The target is a DNA mimic protein DMP19 C-terminal domain-containing protein from Actinoplanes: MNVIDAVWKRACGHQGGGVGDRHLSALLLVHGAMLNGGAGTAVVGFDPAELRAAVEACEYFGLNGLASLFREIPAAAASADDEERLNAAFQDMDPDGLMVPAAFEDRYAATPEDFDPVAKRRFGRGER

The starting design is a 70-residue minibinder: MKREDLTKKELDDLQTKFKIVDFGSRILYKLKKDDGEDVDDGKAIEELNKILADEEKFQKIKKIFLEIIE

In silico complex, binder last:
């Protein structure tokens, strides 16, 4: 498993203390909810603080369109028509499912110090 | 259903499903990028969501997933 994969896996488990780790975890939680069941599922799955954290995380990763979409989740979940419209907008924003993984990789490459170090193999450090 | 109608366990399980979906989305991304696979992400996620909606299958997957992410 490479370093990028290890950071993503750690974020799925909400582990990692770096500012980048915490943003990734917050983003993925709401992003996963949108993939799982859309805005109606997301509004049930989170308190307002978790949703605000995901919005801030989107901004951290430069995903301002997604941040705006996440801000709309509570209002959109109040009606079936608005929910359907927001879910369609989410699908249209990232039809290939690449937007969040790519934004994460770009941010990690730019500011790797924002993420906790990844442990290497026990003897993989001899050459440093 | 409202968030306040869920027990702590039900809420934790719901959030675990979101985490599993994100873990799966990374695998799909890598299959496309590293292996050149022509993967329909929408269909793959749809099938995953059907599996997670089955409580018995979800609980089996949850146990394995939690062991993976430690």
């Amino acid at each position: 498993m490479n370093v990028i994969d290890a950071v993503w896996k750690r974020a799925c488990g909400h582990q990692g203390g770096g500012v980048g780790d915490r943003h990734l975890s917050a983003l993925l939680l709401v992003h996963g909810a949108m993939l799982n069941g859309g805005a109606g599922t997301a509004v049930v799955g989170f308190d307002p603080a978790e949703l605000r954290a995901a919005v801030e995380a989107c901004e951290y990763f430069g995903l301002n369109g997604l941040a705006s979409l996440f801000r709309e989740i509570p209002a959109a979940a109040a009606s079936a028509d608005d929910e359907e419209r927001l879910n369609a907008a989410f699908q249209d924003m990232d039809p290939d499912g690449l937007m969040v993984p790519a934004a994460f990789e770009d941010r990690y490459a730019a500011t790797p110090e924002d993420f906790d170090p990844v442990a290497k193999r026990r003897f993989g450090r001899g050459e440093r | 259903m409202k968030r306040e109608d869920l027990t702590k366990k039900e809420l934790d399980d719901l959030q675990t499903k979101f985490k599993i979906v994100d873990f799966g989305s990374r695998i799909l991304y890598k299959l496309k990028k590293d292996d050149g696979e022509d993967v329909d992400d929408g269909k793959a996620i749809e099938e995953l969501n059907k599996i997670l909606a089955d409580e018995e299958k979800f609980q089996k997957i949850k146990k394995i997933f939690l062991e993976i992410i430690e």

The target site is mostly helical, with nonpolar residues such as Trp8, Leu28, Leu29, Leu35 and Leu98 alongside polar Asp5, Asn36, Asp96 and Glu105. The binder meets it mainly through helix 1, with further contacts from helices 2 and 3 and the N-terminal loop. All structures and binding outcomes here come from computation, not experiment. Each step makes substitutions in the reference, the best binder so far, which is initially the starting design.

Problem: Binder Asp22, in helix 1, touches target Leu28 and hydrogen-bonds to Trp8, His31 and Gly32. Binder Asp41, in helix 2, lies against target Asp96. What do D22N and D41N do?

Solution: They are predicted to be neutral, so the reference stays. Asn22 trades the bond to the target's Gly32 backbone for one to Leu28, and Asn41 bonds to the Asp96 backbone. Removing these charges while keeping similar shapes seems to matter little.

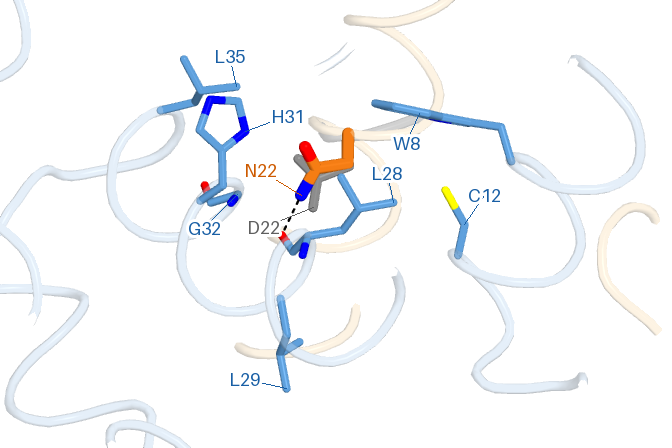
D22N near target Trp8, Leu28, His31 and Gly32, with the old side chain gray, the new one orange and target residues blue. Only one of the repeated predictions is pictured each time, with dashes for its possible hydrogen bonds; the discussion ignores those that don't recur across predictions.

Problem: Binder Leu14, in helix 1, grazes target Thr41, Val44 and Gly45, while the terminal Glu70 brushes target Gln15. How do L14W and E70V fare?

Solution: Predicted affinity is lower, and both are dropped. Trp14 rests more fully against the same residues, and Val70 has no lasting contact. These contacts do not explain the loss.

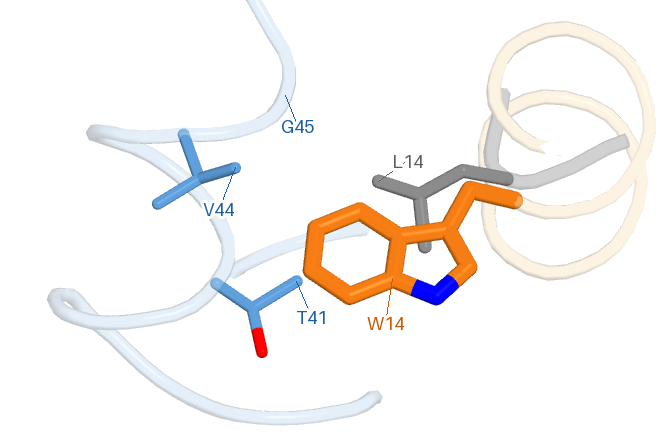
L14W beside target Thr41, Val44 and Gly45.

Problem: Binder Tyr29, in helix 1, lies against target Leu98 and Pro101 and hydrogen-bonds to Glu105. In helix 3, the Ile68 backbone bonds to target Lys9. What follows from Y29L and I68F?

Solution: The pair underperforms in silico and is discarded. Leu29 keeps the nonpolar contacts but loses target Glu105, while Phe68 adds packing with target Met1 and Lys9. Losing tyrosine's reach and hydroxyl may be the cost, though neither substitution is isolated.

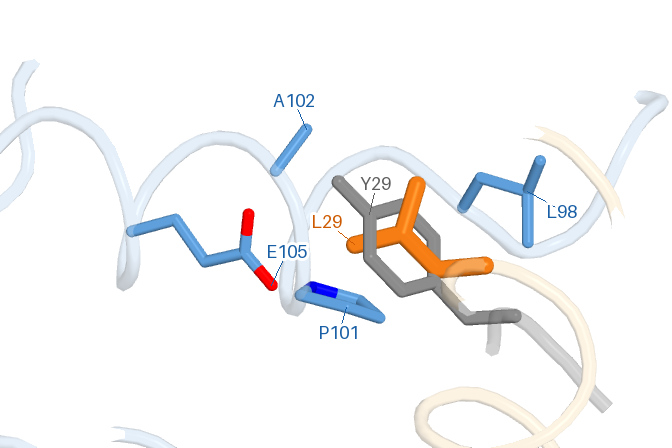
Y29L with target Leu98, Pro101 and Glu105.

Problem: In binder helix 1, Lys19 touches target His14 and Leu29, and Asp22 makes its hydrogen bonds beside target Leu28. What happens with K19L and D22A?

Solution: Predicted affinity is higher, and this variant becomes the reference. Leu19 sits against target Cys12 and Leu29. Ala22 gives up the bonds to target His31 and Gly32 but keeps the Leu28 contact and its backbone bond to Trp8. Burying charges on this largely nonpolar patch is probably costly, although the two substitutions share the credit.

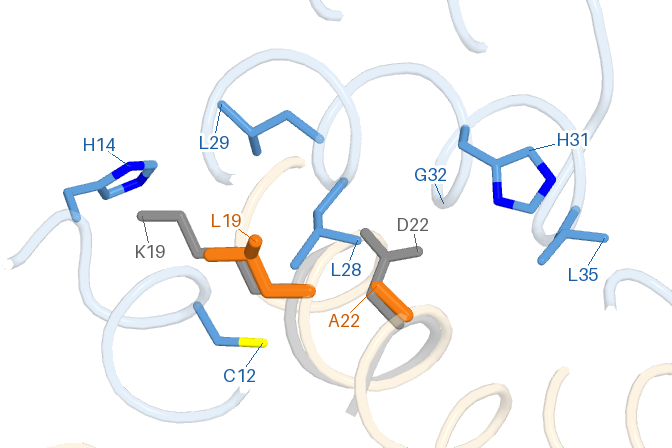
K19L and D22A among target Cys12, Leu28, Leu29 and His31.

Problem: Binder Leu28, in helix 1, skims target Leu98, and Ile45, in helix 2, leans on target Leu35. What is the effect of L28D and I45V?

Solution: The result is a predicted loss, leaving the reference unchanged. Asp28 makes no stable contact, and the shorter Val45 hardly reaches target Leu35. Thinner packing or the new charge could be responsible.

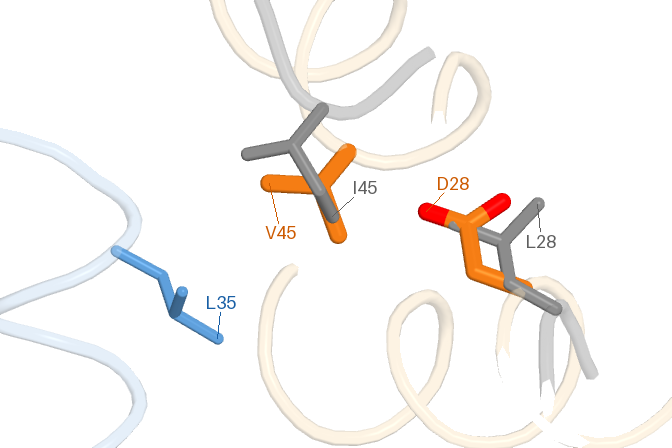
I45V and L28D, shown with target Leu35.

Problem: Binder Arg26, in helix 1, forms salt bridges with target Asp5 and Glu105 and touches Trp8. Binder Leu14 has only glancing contacts around target Val44. How do L14Y and R26W compare with the reference?

Solution: Predicted affinity is about the same, and neither is kept. Tyr14 meets target Val44, while Trp26 spreads over target Ile4, Trp8, Pro101, Phe104 and Glu105 and hydrogen-bonds to Asp5. Broader packing may offset the lost salt bridges.

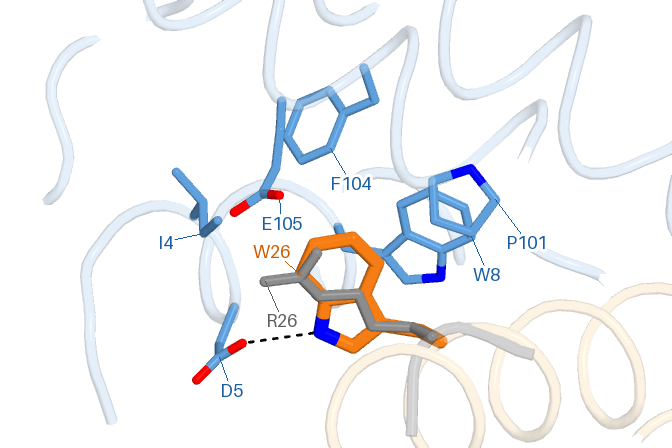
R26W among target Asp5, Trp8, Phe104 and Glu105.

Problem: Binder Leu19 contacts target Cys12 and Leu29. Asn49, in helix 2, hydrogen-bonds to target Asn36 and the backbone of Leu35 and Asn36. What do L19I and N49L bring?

Solution: They bring a large predicted loss and are dropped. Ile19 keeps the same partners, whereas Leu49 touches target Asn36 without any hydrogen bonds. Those missing bonds are the likelier cause, though isoleucine's branching could contribute.

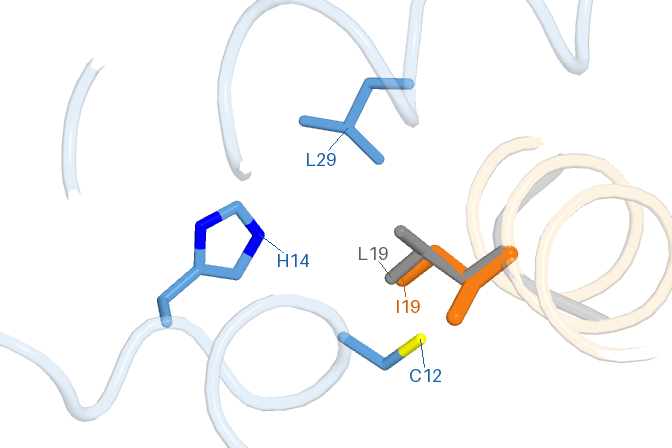
L19I beside target Cys12, His14 and Leu29.

Problem: In binder helix 1, Val21 touches target Leu35 and Asn36, while Lys32 pairs with target Asp96 and lies along Leu98. What comes of V21F and K32G?

Solution: The pair is predicted to be deleterious, so the reference holds. Phe21 adds target Gly32 to its contacts, but binder position 32 loses both partners. The missing salt bridge and glycine's tendency to loosen helices are plausible reasons.

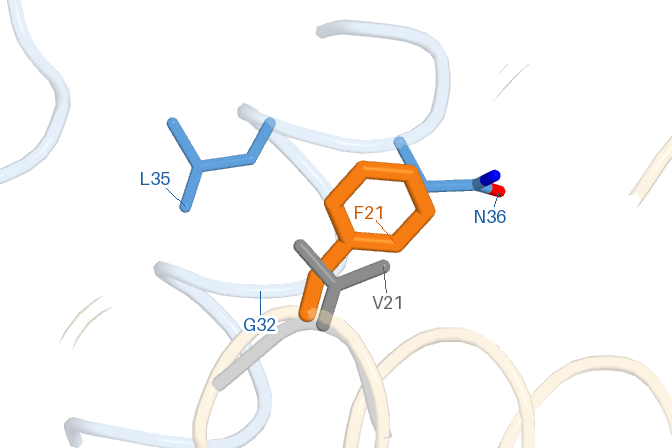
V21F with target Gly32, Leu35 and Asn36.

Problem: Binder Val21 meets target Leu35 and Asn36, and Phe23, on the same helix, meets target Lys9 and Cys12. How do V21H and F23W perform?

Solution: They match the reference in silico and are not retained. His21 also reaches target Gly32, while Trp23 only brushes target Trp8 and Cys12. A ring appears to fit at position 21, which points toward K32G in the previous step.

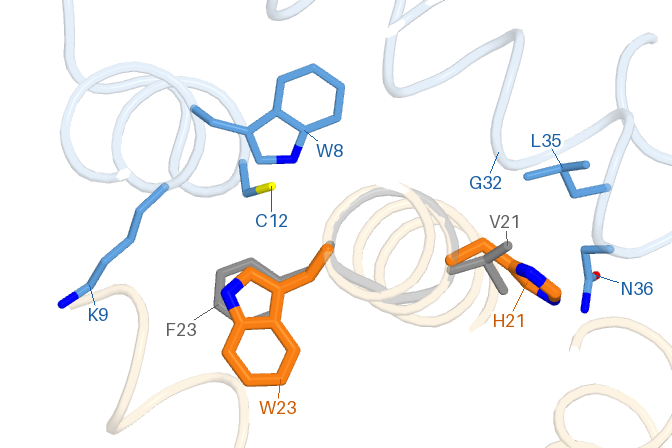
V21H and F23W near target Trp8, Cys12, Leu35 and Asn36.

Problem: Binder Leu19 rests on target Cys12 and Leu29, and Lys30, further along helix 1, forms a salt bridge with target Asp5. What about L19M and K30A?

Solution: Predicted affinity hardly moves, and the reference stays. Met19 extends to target His14, Ser25 and Leu28 as well, while Ala30 loses contact. Either the salt bridge matters little or the added packing compensates.

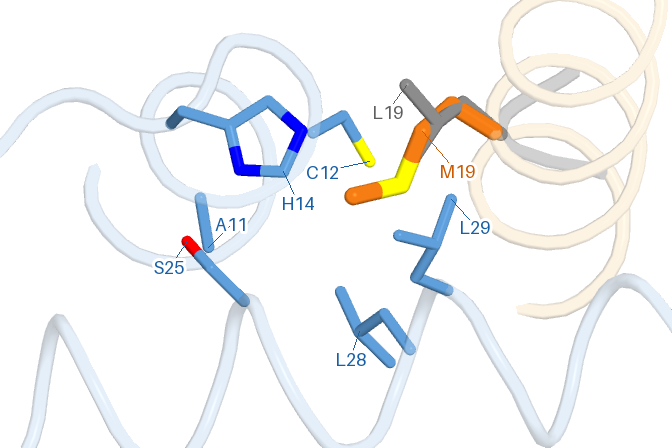
L19M among target Cys12, His14, Ser25, Leu28 and Leu29.

Problem: Binder Lys2, in the N-terminal loop, grazes target Val44, and Ile68 bonds through its backbone to target Lys9. Where do K2I and I68W lead?

Solution: The step is predicted to be neutral and is not carried forward. Ile2 has no lasting contact, and Trp68 keeps the bond while resting against target Lys9. Binder Phe23 loses its packing, perhaps cancelling any benefit.

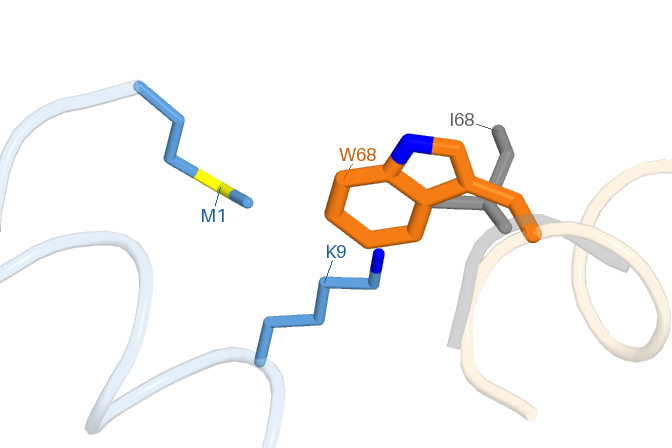
I68W beside target Met1 and Lys9.

Problem: Binder Leu19 covers target Cys12 and Leu29, and binder Ile45 meets target Leu35. What results from L19P and I45M?

Solution: Predicted affinity is far lower, and both are rejected. Pro19 scarcely reaches target Cys12, and Met45 has no stable partner. Proline lacks the backbone hydrogen that a helix needs, so distortion of helix 1 may compound the lost packing.

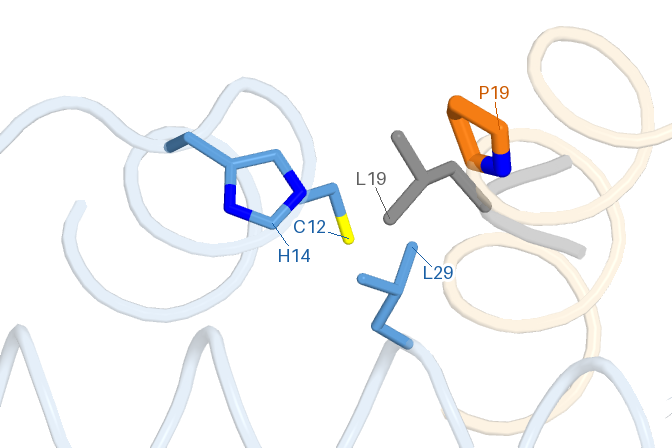
L19P with target Cys12, His14 and Leu29.

Problem: Binder Phe18, in helix 1, nestles among target Gly32, Ala33, Asn36, Thr41, Gly45 and Phe46. Its neighbor Leu19 touches target Cys12 and Leu29. How do F18I and L19Y fare?

Solution: They underperform heavily in silico, so the reference remains. Ile18 contacts target Leu29 but loses Asn36, Thr41 and Gly45, while Tyr19 adds a hydrogen bond to target His14. Isoleucine probably underfills the ring's space, and tyrosine may be too bulky.

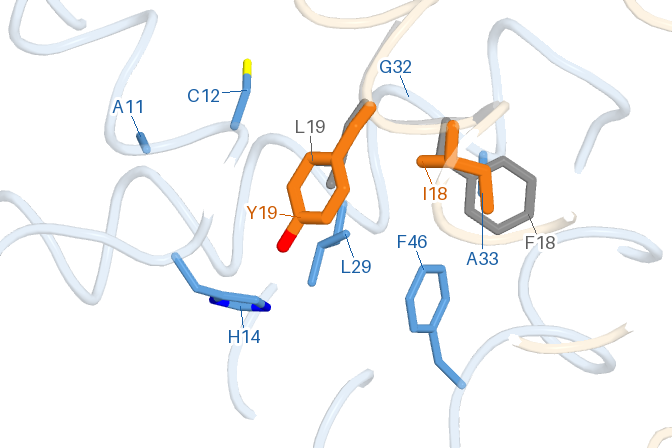
F18I and L19Y among target His14, Leu29, Ala33 and Phe46.

Problem: The binder's terminal Met1 skims target Val44, and its Lys30 pairs with target Asp5. What do M1G and K30Q change?

Solution: There is no clear predicted gain or loss, and neither is kept. Gly1 makes no stable contact, and Gln30 merely grazes target Glu105. As with K30A, this salt bridge looks dispensable.

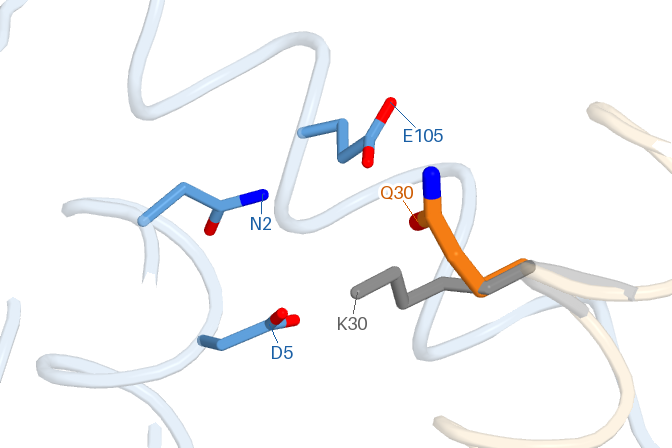
K30Q near target Asn2, Asp5 and Glu105.

Problem: Binder Leu19 lies against target Cys12 and Leu29, while Ala22 touches target Leu28 and bonds to Trp8. What happens with L19Y and A22F?

Solution: The pair is predicted to be strongly deleterious and is discarded. Tyr19 again bonds to target His14, and Phe22 meets target Leu28, His31 and Val100. However, the Trp8 bond disappears, as does packing by binder Phe23. Two large rings may push the helix out of position.

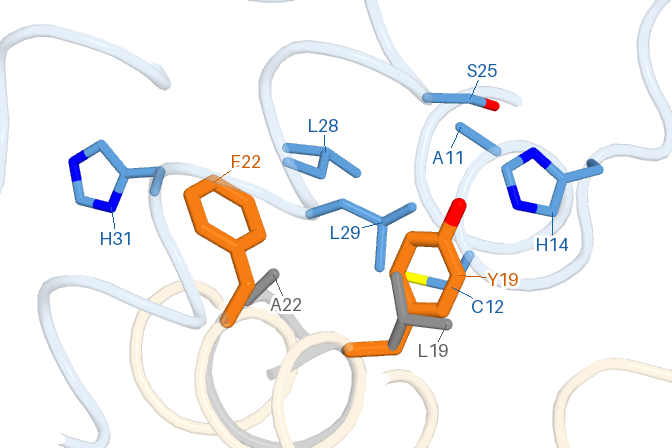
L19Y and A22F among target Cys12, His14, Leu28 and His31.

Problem: In binder helix 1, Ser25 lightly contacts target Trp8, Leu35, Gly97, Leu98 and Pro101, and Lys33 forms a salt bridge with target Glu105. What follows from S25A and K33Y?

Solution: This is a predicted gain, and both enter the reference. Ala25 keeps the light contacts except Trp8, and Tyr33 just brushes target Leu98. Target Glu105 loses that salt bridge and its hydrogen bond to binder Tyr29, so contacts do not explain the gain. Alanine may suit the helix and its nonpolar surroundings better, but its effect is not isolated.

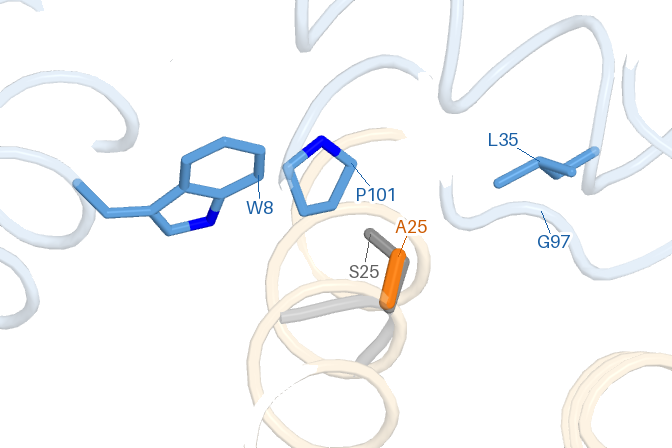
S25A with target Trp8, Leu35, Gly97 and Pro101.

The best design overall carries K19L, D22A, S25A and K33Y, with a confidently modelled interface and far higher predicted affinity than the start: MKREDLTKKELDDLQTKFLIVAFGARILYKLKYDDGEDVDDGKAIEELNKILADEEKFQKIKKIFLEIIE

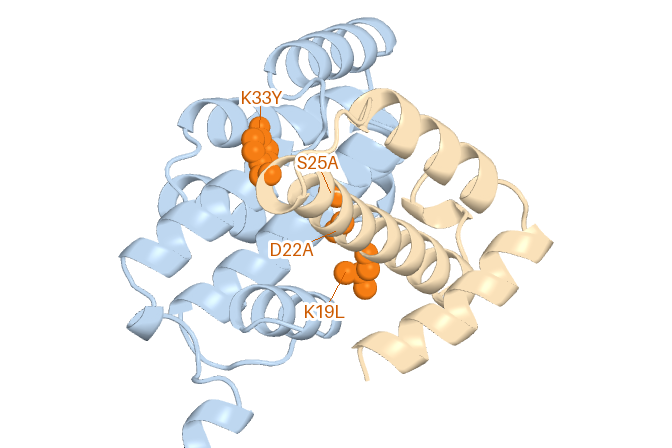
The final complex, with the target pale blue, the binder pale orange and side chains that differ from the start as orange spheres.

The predictions favor an unbroken helix 1 with a largely nonpolar center: aromatic Phe18, leucine or methionine at 19, and small alanines at 22 and 25. Around it, they favor keeping binder Tyr29 against target Leu98, Pro101 and Glu105, binder Lys32 paired with target Asp96, binder Ile45 on target Leu35, and binder Asn49 hydrogen-bonded to target Leu35 and Asn36. Binder position 26 appears to accept arginine or tryptophan, and the salt bridges from 30 and 33 seem optional.

Because substitutions come in pairs, each preference is an inference. With that caution, the predictions argue against proline or glycine at the tested helix 1 positions, smaller side chains at 18, 29 and 45, a nonpolar residue at 49, and bulky rings at 19 and 22.